A tyrosine on one helix of the target, the protein component of ribonuclease P from Eubacteriales, lies beside a patch of nonpolar strand residues bordered by lysines and arginines. The binder for this site is a 118-residue nanobody. Structures are modelled, and every verdict on binding here rests on calculation, with no experiment behind it.

Target sequence: MQKKYLIKKNSDYRKVYNKGISLSNRYTVIFVYKNNLNLKRLGFSVSKKIGKAVRRNFVRRRMKEICRLNKDWFLNGYDYIFIARKGIDEISYKALKNGMEKLAYRISKHITRET

Starting nanobody: EVQLVESGGGLVQAGGSLRLSCAASGSPLSTFGNRWYRQAPGKQRELVASIFIGGTTYYVDSVKGRFTISRDNAENTLYLQMNSLKPEDTAVYYCWDFDKDYGAEMYWGQGTQVTVSS

Modelled complex:
């Protein structure tokens, strides 16, 4: 995934966490907040409860790849953060992808209703 | 596991004030972030105010200048001071705690009713 589509600064993460709309399913949490850019940007967070660094990096890379291949799920002008929940390392790629897709559509519906 | 109990709701005249409390038990409130949400009849639950680690706060526009979120770590309690109340503020108010670093668990209180009469 190109660097321009990634949230880099901790202050930008904190802004989304503090001000953003949030939804969750069993394995992931999503936060979203407007940005002042003509881009969609993505962030990923994996809790230490998921496991050791190798396992956390596996989960992070898998979420990144799903989003890289499915950028049309996301609206330009918004920062999206996916947070991994307990058990996410034990489900299939397909199950994770389907769950993330449903969350992305649900949260985009919230955004468009507010405009 | 944290349990959250809201209190301080009730019936109040427009222009009045209420202070909501959210007492945490079983575990401390997380250090990451806390929010108040509200849900009016027939509407979706909406964010009202947030307090983030380090004390940074956020308010939705409809409550700015009227509502104040705060946290008392010694009493393990989250507060919402609501001033200049309007009938539009009528809702069930929910306390929310997010434990980002320990499994990304979200904890909700059961809610407290706030009713503002004209």
């Amino acid at each position: 995934m190109q660097k321009k589509y990634l949230i880099k600064k901790n202050s930008d993460y904190r802004k989304v966490y503090n001000k953003g709309i949030s939804l969750s399913n069993r394995y992931t949490v999503i936060f979203v907040y407007k940005n002042n850019l003509n881009l969609k940007r993505l962030g990923f967070s994996v809790s230490k409860k998921i496991g050791k660094a190798v396992r956390r990096n596996f989960v992070r890379r898998r979420m990144k790849e799903i989003c890289r291949l499915n950028k049309d799920w996301f609206l330009n002008g918004y920062d999206y953060i996916f947070i991994a929940r307990k058990g996410i390392d034990e489900i299939s790629y397909k199950a994770l992808k389907n769950g993330m897709e449903k969350l992305a559509y649900r949260i985009s519906k919230h955004i468009t209703r507010e405009t | 596991e944290v349990q959250l109990v809201e209190s301080g709701g009730g019936l109040v005249q427009a222009g009045g004030s209420l202070r909501l409390s959210c007492a945490a038990s079983g575990s401390p409130l997380s250090t990451f972030g806390n929010r108040w949400y509200r849900q009016a009849p027939g509407k979706q639950r909406e964010l009202v105010a947030s307090i983030f680690i380090g004390g940074t706060t956020y308010y939705v526009d409809s409550v700015k200048g009227r509502f104040t979120i705060s946290r008392d770590n010694a009493e393990n309690t989250l507060y919402l001071q609501m001033n200049s109340l309007k009938p539009e503020d009528t809702a069930v108010y929910y306390c929310w705690d997010f434990d980002k670093d320990y499994g990304a668990e979200m904890y909700w209180g059961q809610g407290t009713q706030v009713t503002v009469s004209s």

Numbering runs sequentially along each chain and follows no antibody scheme. All mutations are in the binder. Each trial is built on and compared with the reference, the best design up to that point, which is initially the starting nanobody.

Trial 1, Ala104→Leu in CDR3, is computed to be strongly unfavorable. The alanine only grazes target Val29, Ile83, Ala84 and Arg85, and the leucine variant cannot be placed reliably on the target. Those light contacts may mark a tight space with no room for a larger side chain.

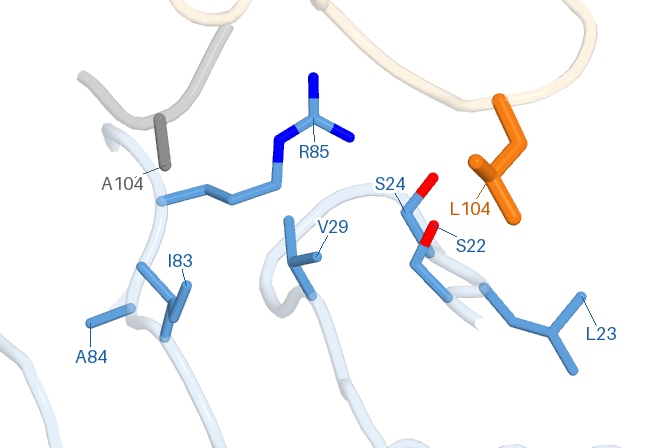
Ala104→Leu overlaid on the reference pose near target Val29, Ile83, Ala84 and Arg85, with the old side chain gray, the new one orange and target residues blue. These views use one predicted model apiece and draw its polar contacts as dashes; a bond that most other predictions lack is treated as absent in the text.

In trial 2, Phe52→Ser in CDR2 is computed to be unfavorable. The phenylalanine rests against target Arg14, Tyr17 and Asn18 on the helix, whereas the serine variant has no dependable binding mode. A small polar side chain probably covers too little of this surface.

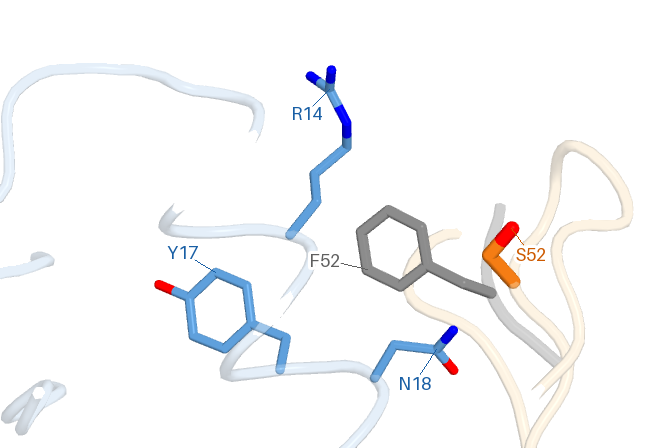
Phe52→Ser overlaid on the reference pose, with target Arg14, Tyr17 and Asn18.

Trial 3 makes Phe32→Leu in CDR1 and is computed to be unfavorable. The original ring lies against target Tyr17, and with leucine the placement of the binder becomes uncertain. Since leucine is also hydrophobic, the result suggests that the reach or flat aromatic face of phenylalanine matters here.

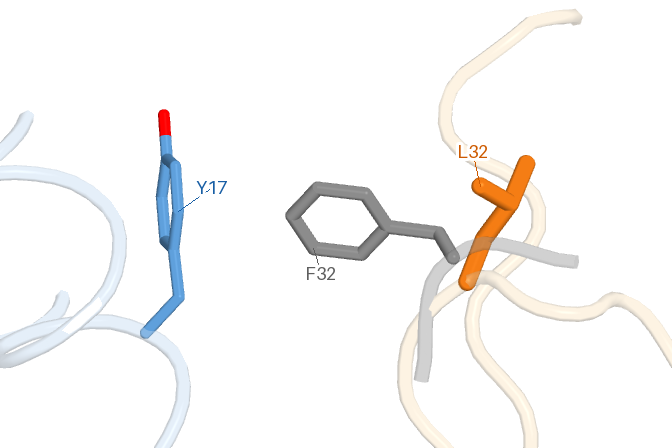
Phe32→Leu overlaid on the reference pose beside target Tyr17.

Gly33→Leu, in trial 4, is computed to be favorable. The CDR1 glycine makes no consistent contact, while leucine reaches target Tyr17 and Phe31. It plausibly fills vacant space and buries nonpolar surface against the two rings. This design becomes the reference.

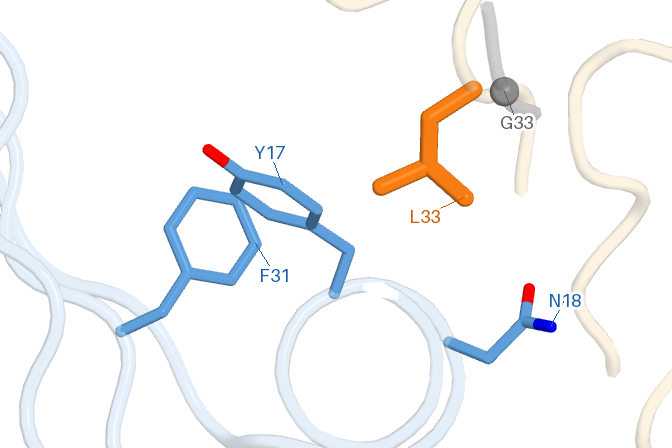
Gly33→Leu with target Tyr17, Asn18 and Phe31.

For trial 5, Ala104→Gly is computed to be neutral. In the current reference, the alanine touches target Arg85 and hydrogen-bonds to it through its own backbone. Glycine keeps the bond but gives up the packing, and the salt bridge from binder Glu105 to Arg85 also disappears. The methyl group thus seems dispensable, although leucine was poorly tolerated here. Ala104 stays.

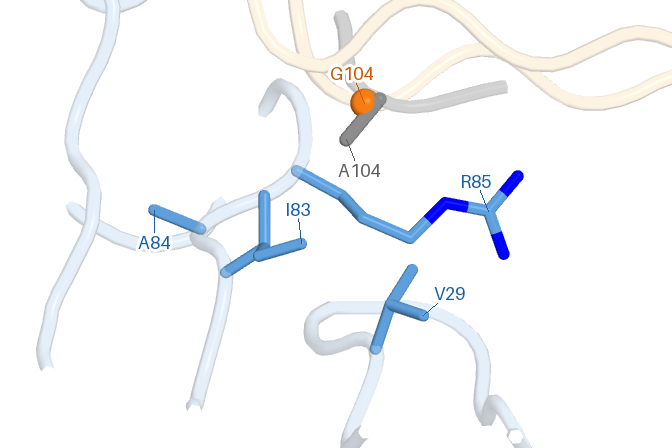
Ala104→Gly with target Val29, Ile83, Ala84 and Arg85.

Trial 6, Glu105→Leu in CDR3, is computed to make little difference. The salt bridge to target Arg85 gives way to a glancing contact. An ion pair exposed to water often yields little net gain, because both charges are already well solvated, and that may be the case here. The reference keeps Glu105.

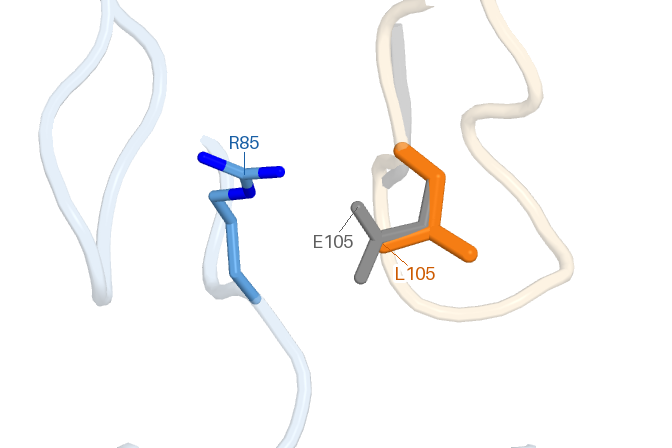
Glu105→Leu beside target Arg85.

In trial 7, Phe52→Leu is computed to be strongly favorable. Leucine retains the contacts with target Arg14 and Asn18 and relinquishes Tyr17, while the backbone of binder Ile53 gains a hydrogen bond to Arg14. Given the serine result, the position appears to need nonpolar bulk, but a side chain more compact than phenylalanine may let CDR2 sit better on the helix. Leu52 joins Leu33 in the reference.

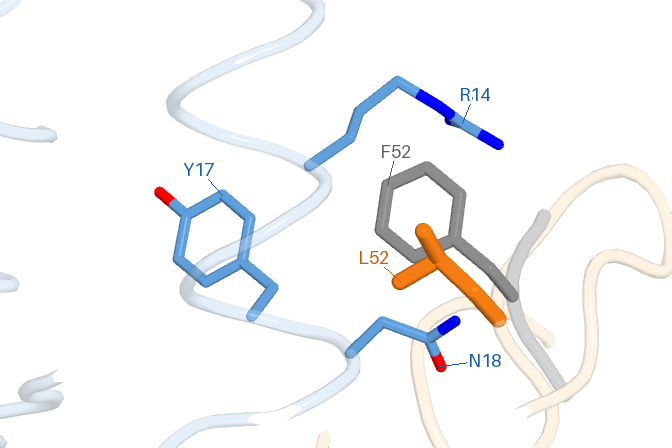
Phe52→Leu with target Arg14, Tyr17 and Asn18.

Trial 8 combines Thr56→Tyr + Tyr102→Asn + Gly103→Ala and is computed to be favorable. In CDR2, Tyr56 lies against target Arg14, which threonine only brushed. In CDR3, Asn102 preserves the contact with target Lys49. Ala103 turns the glycine's loose contacts in this reference into a backbone hydrogen bond to target Ser47 and packing against Lys86.

Binder Ala104 also gains contact with target Ile83, but its hydrogen bond to Arg85 is lost, as are the Glu105 salt bridge and the bond from Ile53 to Arg14. This trial alone cannot apportion the gain among the mutations, and all three are carried forward.

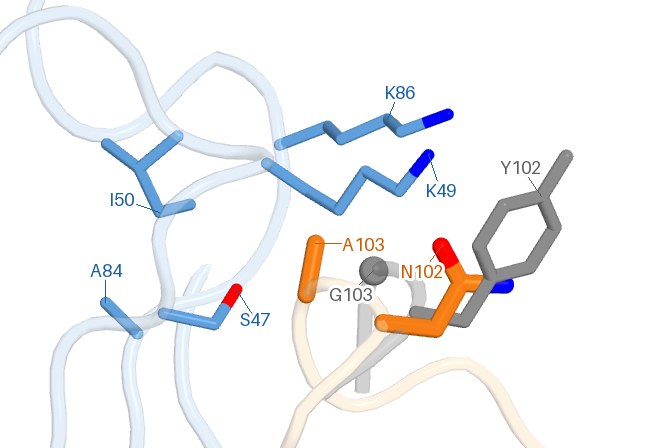
Gly103→Ala and Tyr102→Asn with target Ser47, Lys49, Ile50, Ala84 and Lys86.

Leu52→Phe + Tyr58→Glu + Lys100→Gly, in trial 9, is computed to be strongly unfavorable. In the reference, Leu52 meets target Arg14 and Asn18, Tyr58 covers Asn18 and Lys19, and Lys100 lies along Tyr17 and Ile83. The variant has no reliable placement. Reversing trial 7 probably contributes, but losing the tyrosine ring or the lysine's long hydrocarbon chain could matter too.

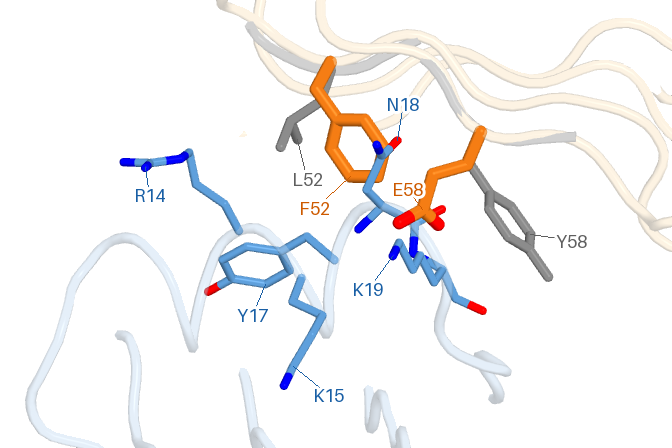
Leu52→Phe and Tyr58→Glu overlaid on the reference pose, with target Arg14, Lys15, Tyr17, Asn18 and Lys19.

Trial 10, Phe32→Lys + Leu33→Asp + Tyr56→Arg, is computed to be strongly unfavorable. The charged residues at 32 and 33 no longer hold target Tyr17 and Phe31, and Arg56 brings a positive charge close to target Arg14. Binder Ser50 loses its packing against target Asn18, although Asp101 gains a backbone hydrogen bond to target Ser47. Lost hydrophobic contact and charge repulsion are both plausible causes, and the trial does not separate them.

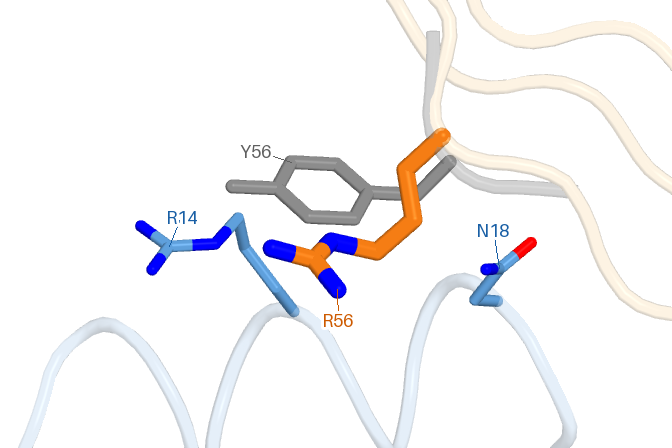
Tyr56→Arg with target Arg14 and Asn18.

In trial 11, Phe98→Val in CDR3 is computed to be unfavorable. The phenylalanine spans target Val29, Phe31 and Ile83, the nonpolar patch on the strands. Valine keeps no stable contact and is presumably too short to reach it. New contacts elsewhere, from the Tyr56 backbone to target Asn18 and from Ala103 to target Arg85, do not make up the difference.

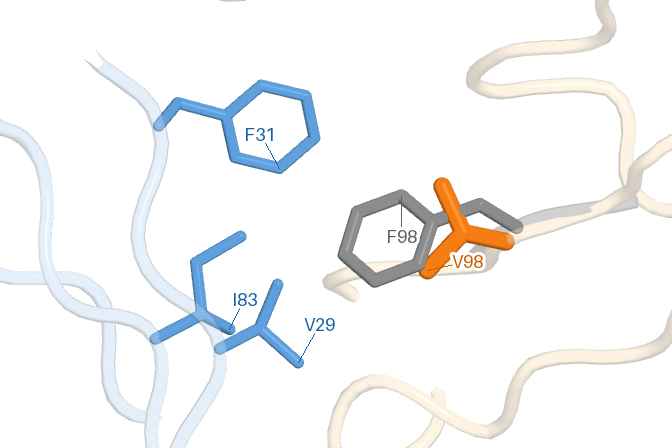
Phe98→Val with target Val29, Phe31 and Ile83.

Trial 12 introduces Ser50→Tyr in CDR2, which is computed to be strongly unfavorable. Serine sits against target Asn18 and hydrogen-bonds to its backbone, whereas the tyrosine variant yields no trustworthy complex. Tyrosine also has a hydroxyl, but at the end of a large ring that probably cannot fit so close to the helix.

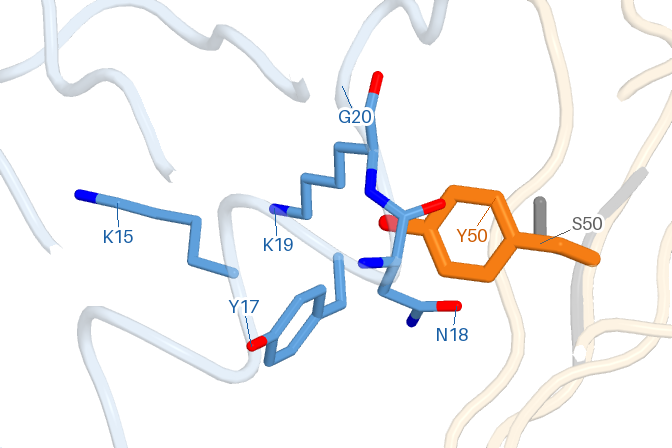
Ser50→Tyr overlaid on the reference pose, with target Lys15, Tyr17, Asn18, Lys19 and Gly20.

For trial 13, Tyr58→Trp + Phe98→Trp + Lys100→Ile is computed to be strongly unfavorable. Trp58 keeps the contacts with target Asn18 and Lys19. Trp98 still meets Phe31 and Ile83 but exchanges Val29 for Tyr17, and Ile100 only skims the surface where lysine rested on Tyr17 and Ile83. Further along CDR3, binder Asn102, Ala103 and Ala104 lose their respective interactions with target Lys49, Ser47 and Ile83. The altered side chains may displace the loop, though no single mutation can be blamed.

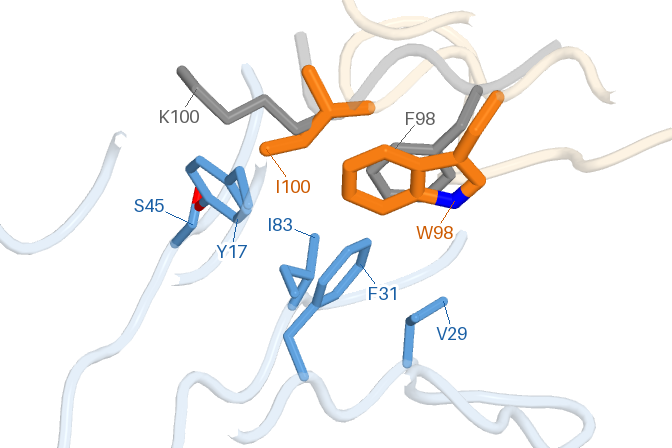
Phe98→Trp and Lys100→Ile with target Tyr17, Val29, Phe31, Ser45 and Ile83.

Trial 14, Tyr56→Thr, is computed to be neutral. Threonine makes only faint contact with target Arg14 and Asn18, and binder Ser50 loses its packing against Asn18, but the Ile53 backbone recovers its hydrogen bond to Arg14. These changes may roughly cancel. Because this reverses one mutation of trial 8, that earlier gain more likely comes from Asn102, Ala103 or both. Tyr56 remains in the reference.

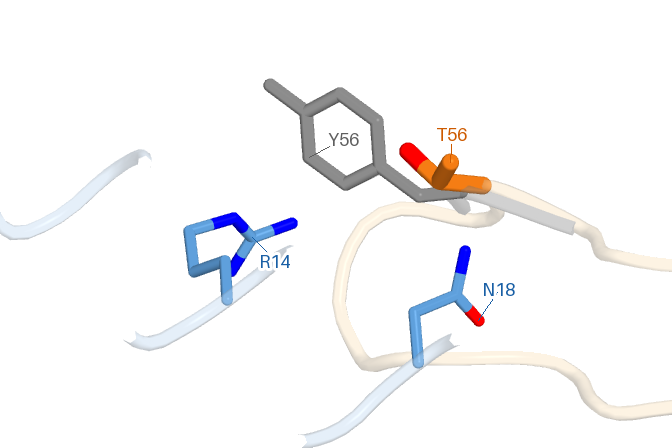
Tyr56→Thr with target Arg14 and Asn18.

Phe98→Asn, in trial 15, is computed to be strongly unfavorable. With the ring removed from target Val29, Phe31 and Ile83, the model no longer settles on a convincing complex. Asparagine is both short and polar, which may explain why it fares worse than valine opposite this hydrophobic patch.

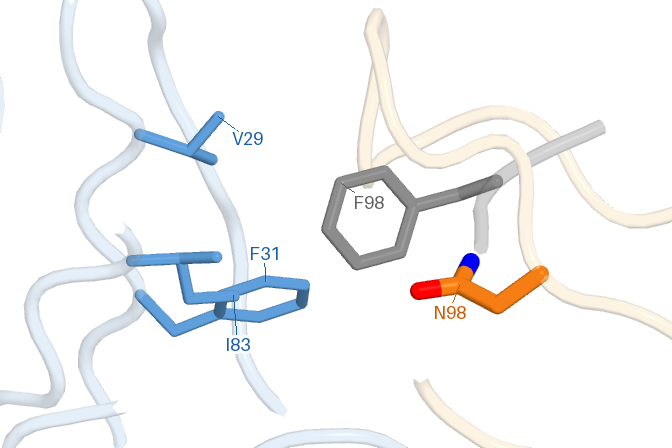
Phe98→Asn with target Val29, Phe31 and Ile83.

In trial 16, Arg35→His in CDR1 is computed to be strongly unfavorable. The arginine hydrogen-bonds to the backbone of target Tyr17 and Gly20, where the helix ends, and the histidine variant cannot be positioned with confidence. Exposed carbonyls at the end of a helix suit a positively charged donor, and histidine, shorter and mostly uncharged, probably cannot bridge them.

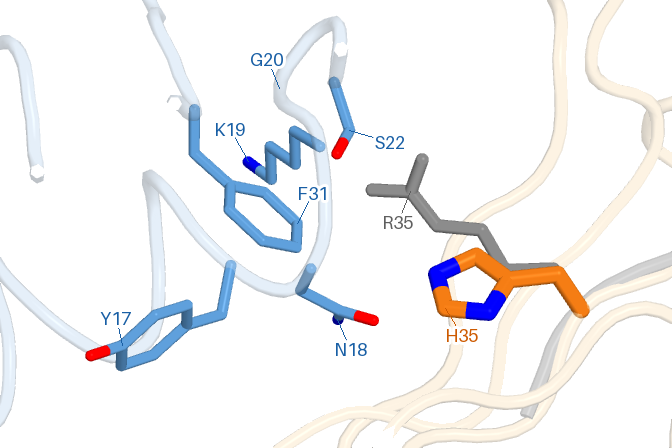
Arg35→His overlaid on the reference pose, with target Tyr17, Asn18, Lys19, Gly20, Ser22 and Phe31.

Trial 17, Leu52→Phe + Glu105→Asp + Met106→Ile, is computed to be strongly unfavorable. Phe52 regains target Tyr17, and Asp105 stays marginal, near target Arg85 where glutamate was near Lys86. Ile106 keeps the methionine's contact with target Val29 but not Ser24. Binder Lys100 loses target Ile83, while Leu33 gains Tyr17, and the backbones of Tyr56 and Ala104 bond to target Asn18 and Arg85, respectively. The contacts do not readily explain so large a loss. Trial 7 makes Phe52 a suspect, without clearing the other mutations.

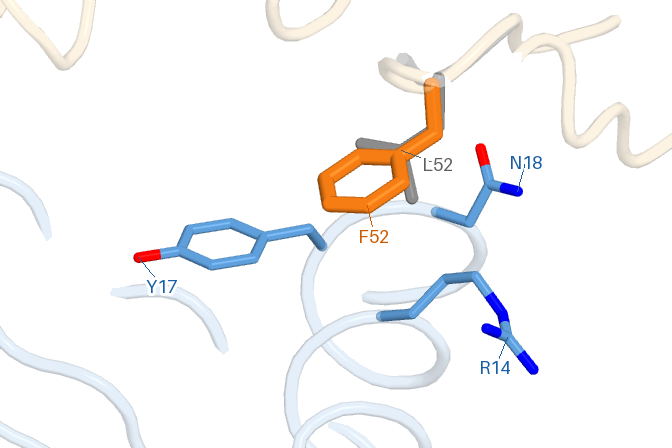
Leu52→Phe with target Arg14, Tyr17 and Asn18.

Trial 18 makes Arg35→Tyr + Ser50→Thr + Tyr58→Arg and is computed to be strongly unfavorable. In the reference, these residues grip the end of the target helix, from Tyr17 to Gly20, and the variant has no credible binding mode. Losing Arg35 could suffice, judging from trial 16. Threonine may also crowd Asn18, and Arg58 may repel Lys19, but neither is tested alone.

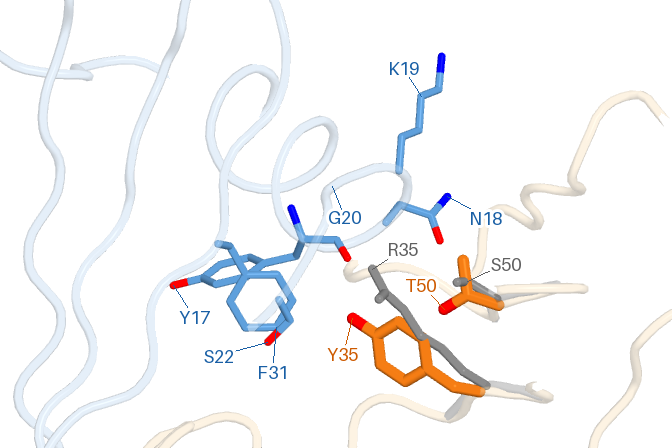
Arg35→Tyr and Ser50→Thr overlaid on the reference pose, with target Tyr17, Asn18, Lys19, Gly20, Ser22 and Phe31.

The best design overall is that of trial 8, which carries Gly33→Leu + Phe52→Leu + Thr56→Tyr + Tyr102→Asn + Gly103→Ala. It is predicted to bind much better than the starting nanobody, and its interface is modelled with confidence.

Final nanobody: EVQLVESGGGLVQAGGSLRLSCAASGSPLSTFLNRWYRQAPGKQRELVASILIGGYTYYVDSVKGRFTISRDNAENTLYLQMNSLKPEDTAVYYCWDFDKDNAAEMYWGQGTQVTVSS

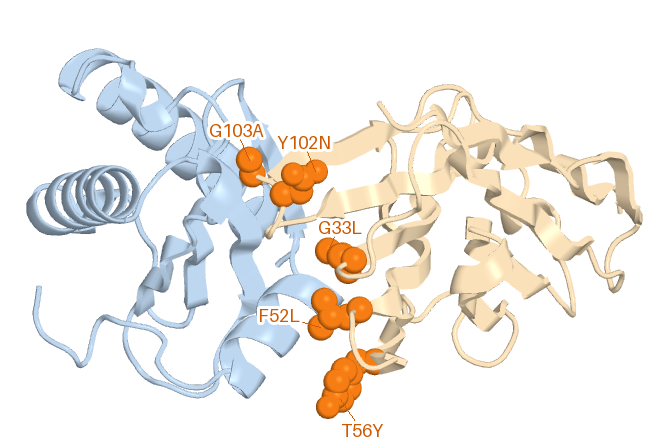
The final complex, with the target pale blue, the binder pale orange and side chains that differ from the start as orange spheres.

The predictions favor a binder that covers the target's nonpolar patch while holding the adjacent helix. On the patch, they favor phenylalanine at binder position 98, over target Val29, Phe31 and Ile83, along with leucine at 33 against Phe31 and phenylalanine at 32 against Tyr17. Along the helix, they favor arginine at 35 to reach the target backbone, a small hydrogen-bonding serine at 50, and a compact hydrophobic leucine at 52 against Arg14 and Asn18.

In CDR3, the preferred design has Asn102 and Ala103, supported only as a pair, beside target Ser47, Lys49 and Lys86, followed by a small residue at 104. Binder Tyr58, Lys100 and Met106 also make contacts but are changed only in combinations, so their individual worth is unknown. Position 56 accepts threonine or tyrosine, and the salt bridge from 105 appears expendable.

The computed outcomes argue against bulky side chains at 50 and 104, short or polar ones at 98, serine or phenylalanine at 52, and replacement of Arg35. With less certainty, since the evidence comes from combined mutations, they also discourage charges at 32 and 33 and positive side chains facing target Arg14 or Lys19.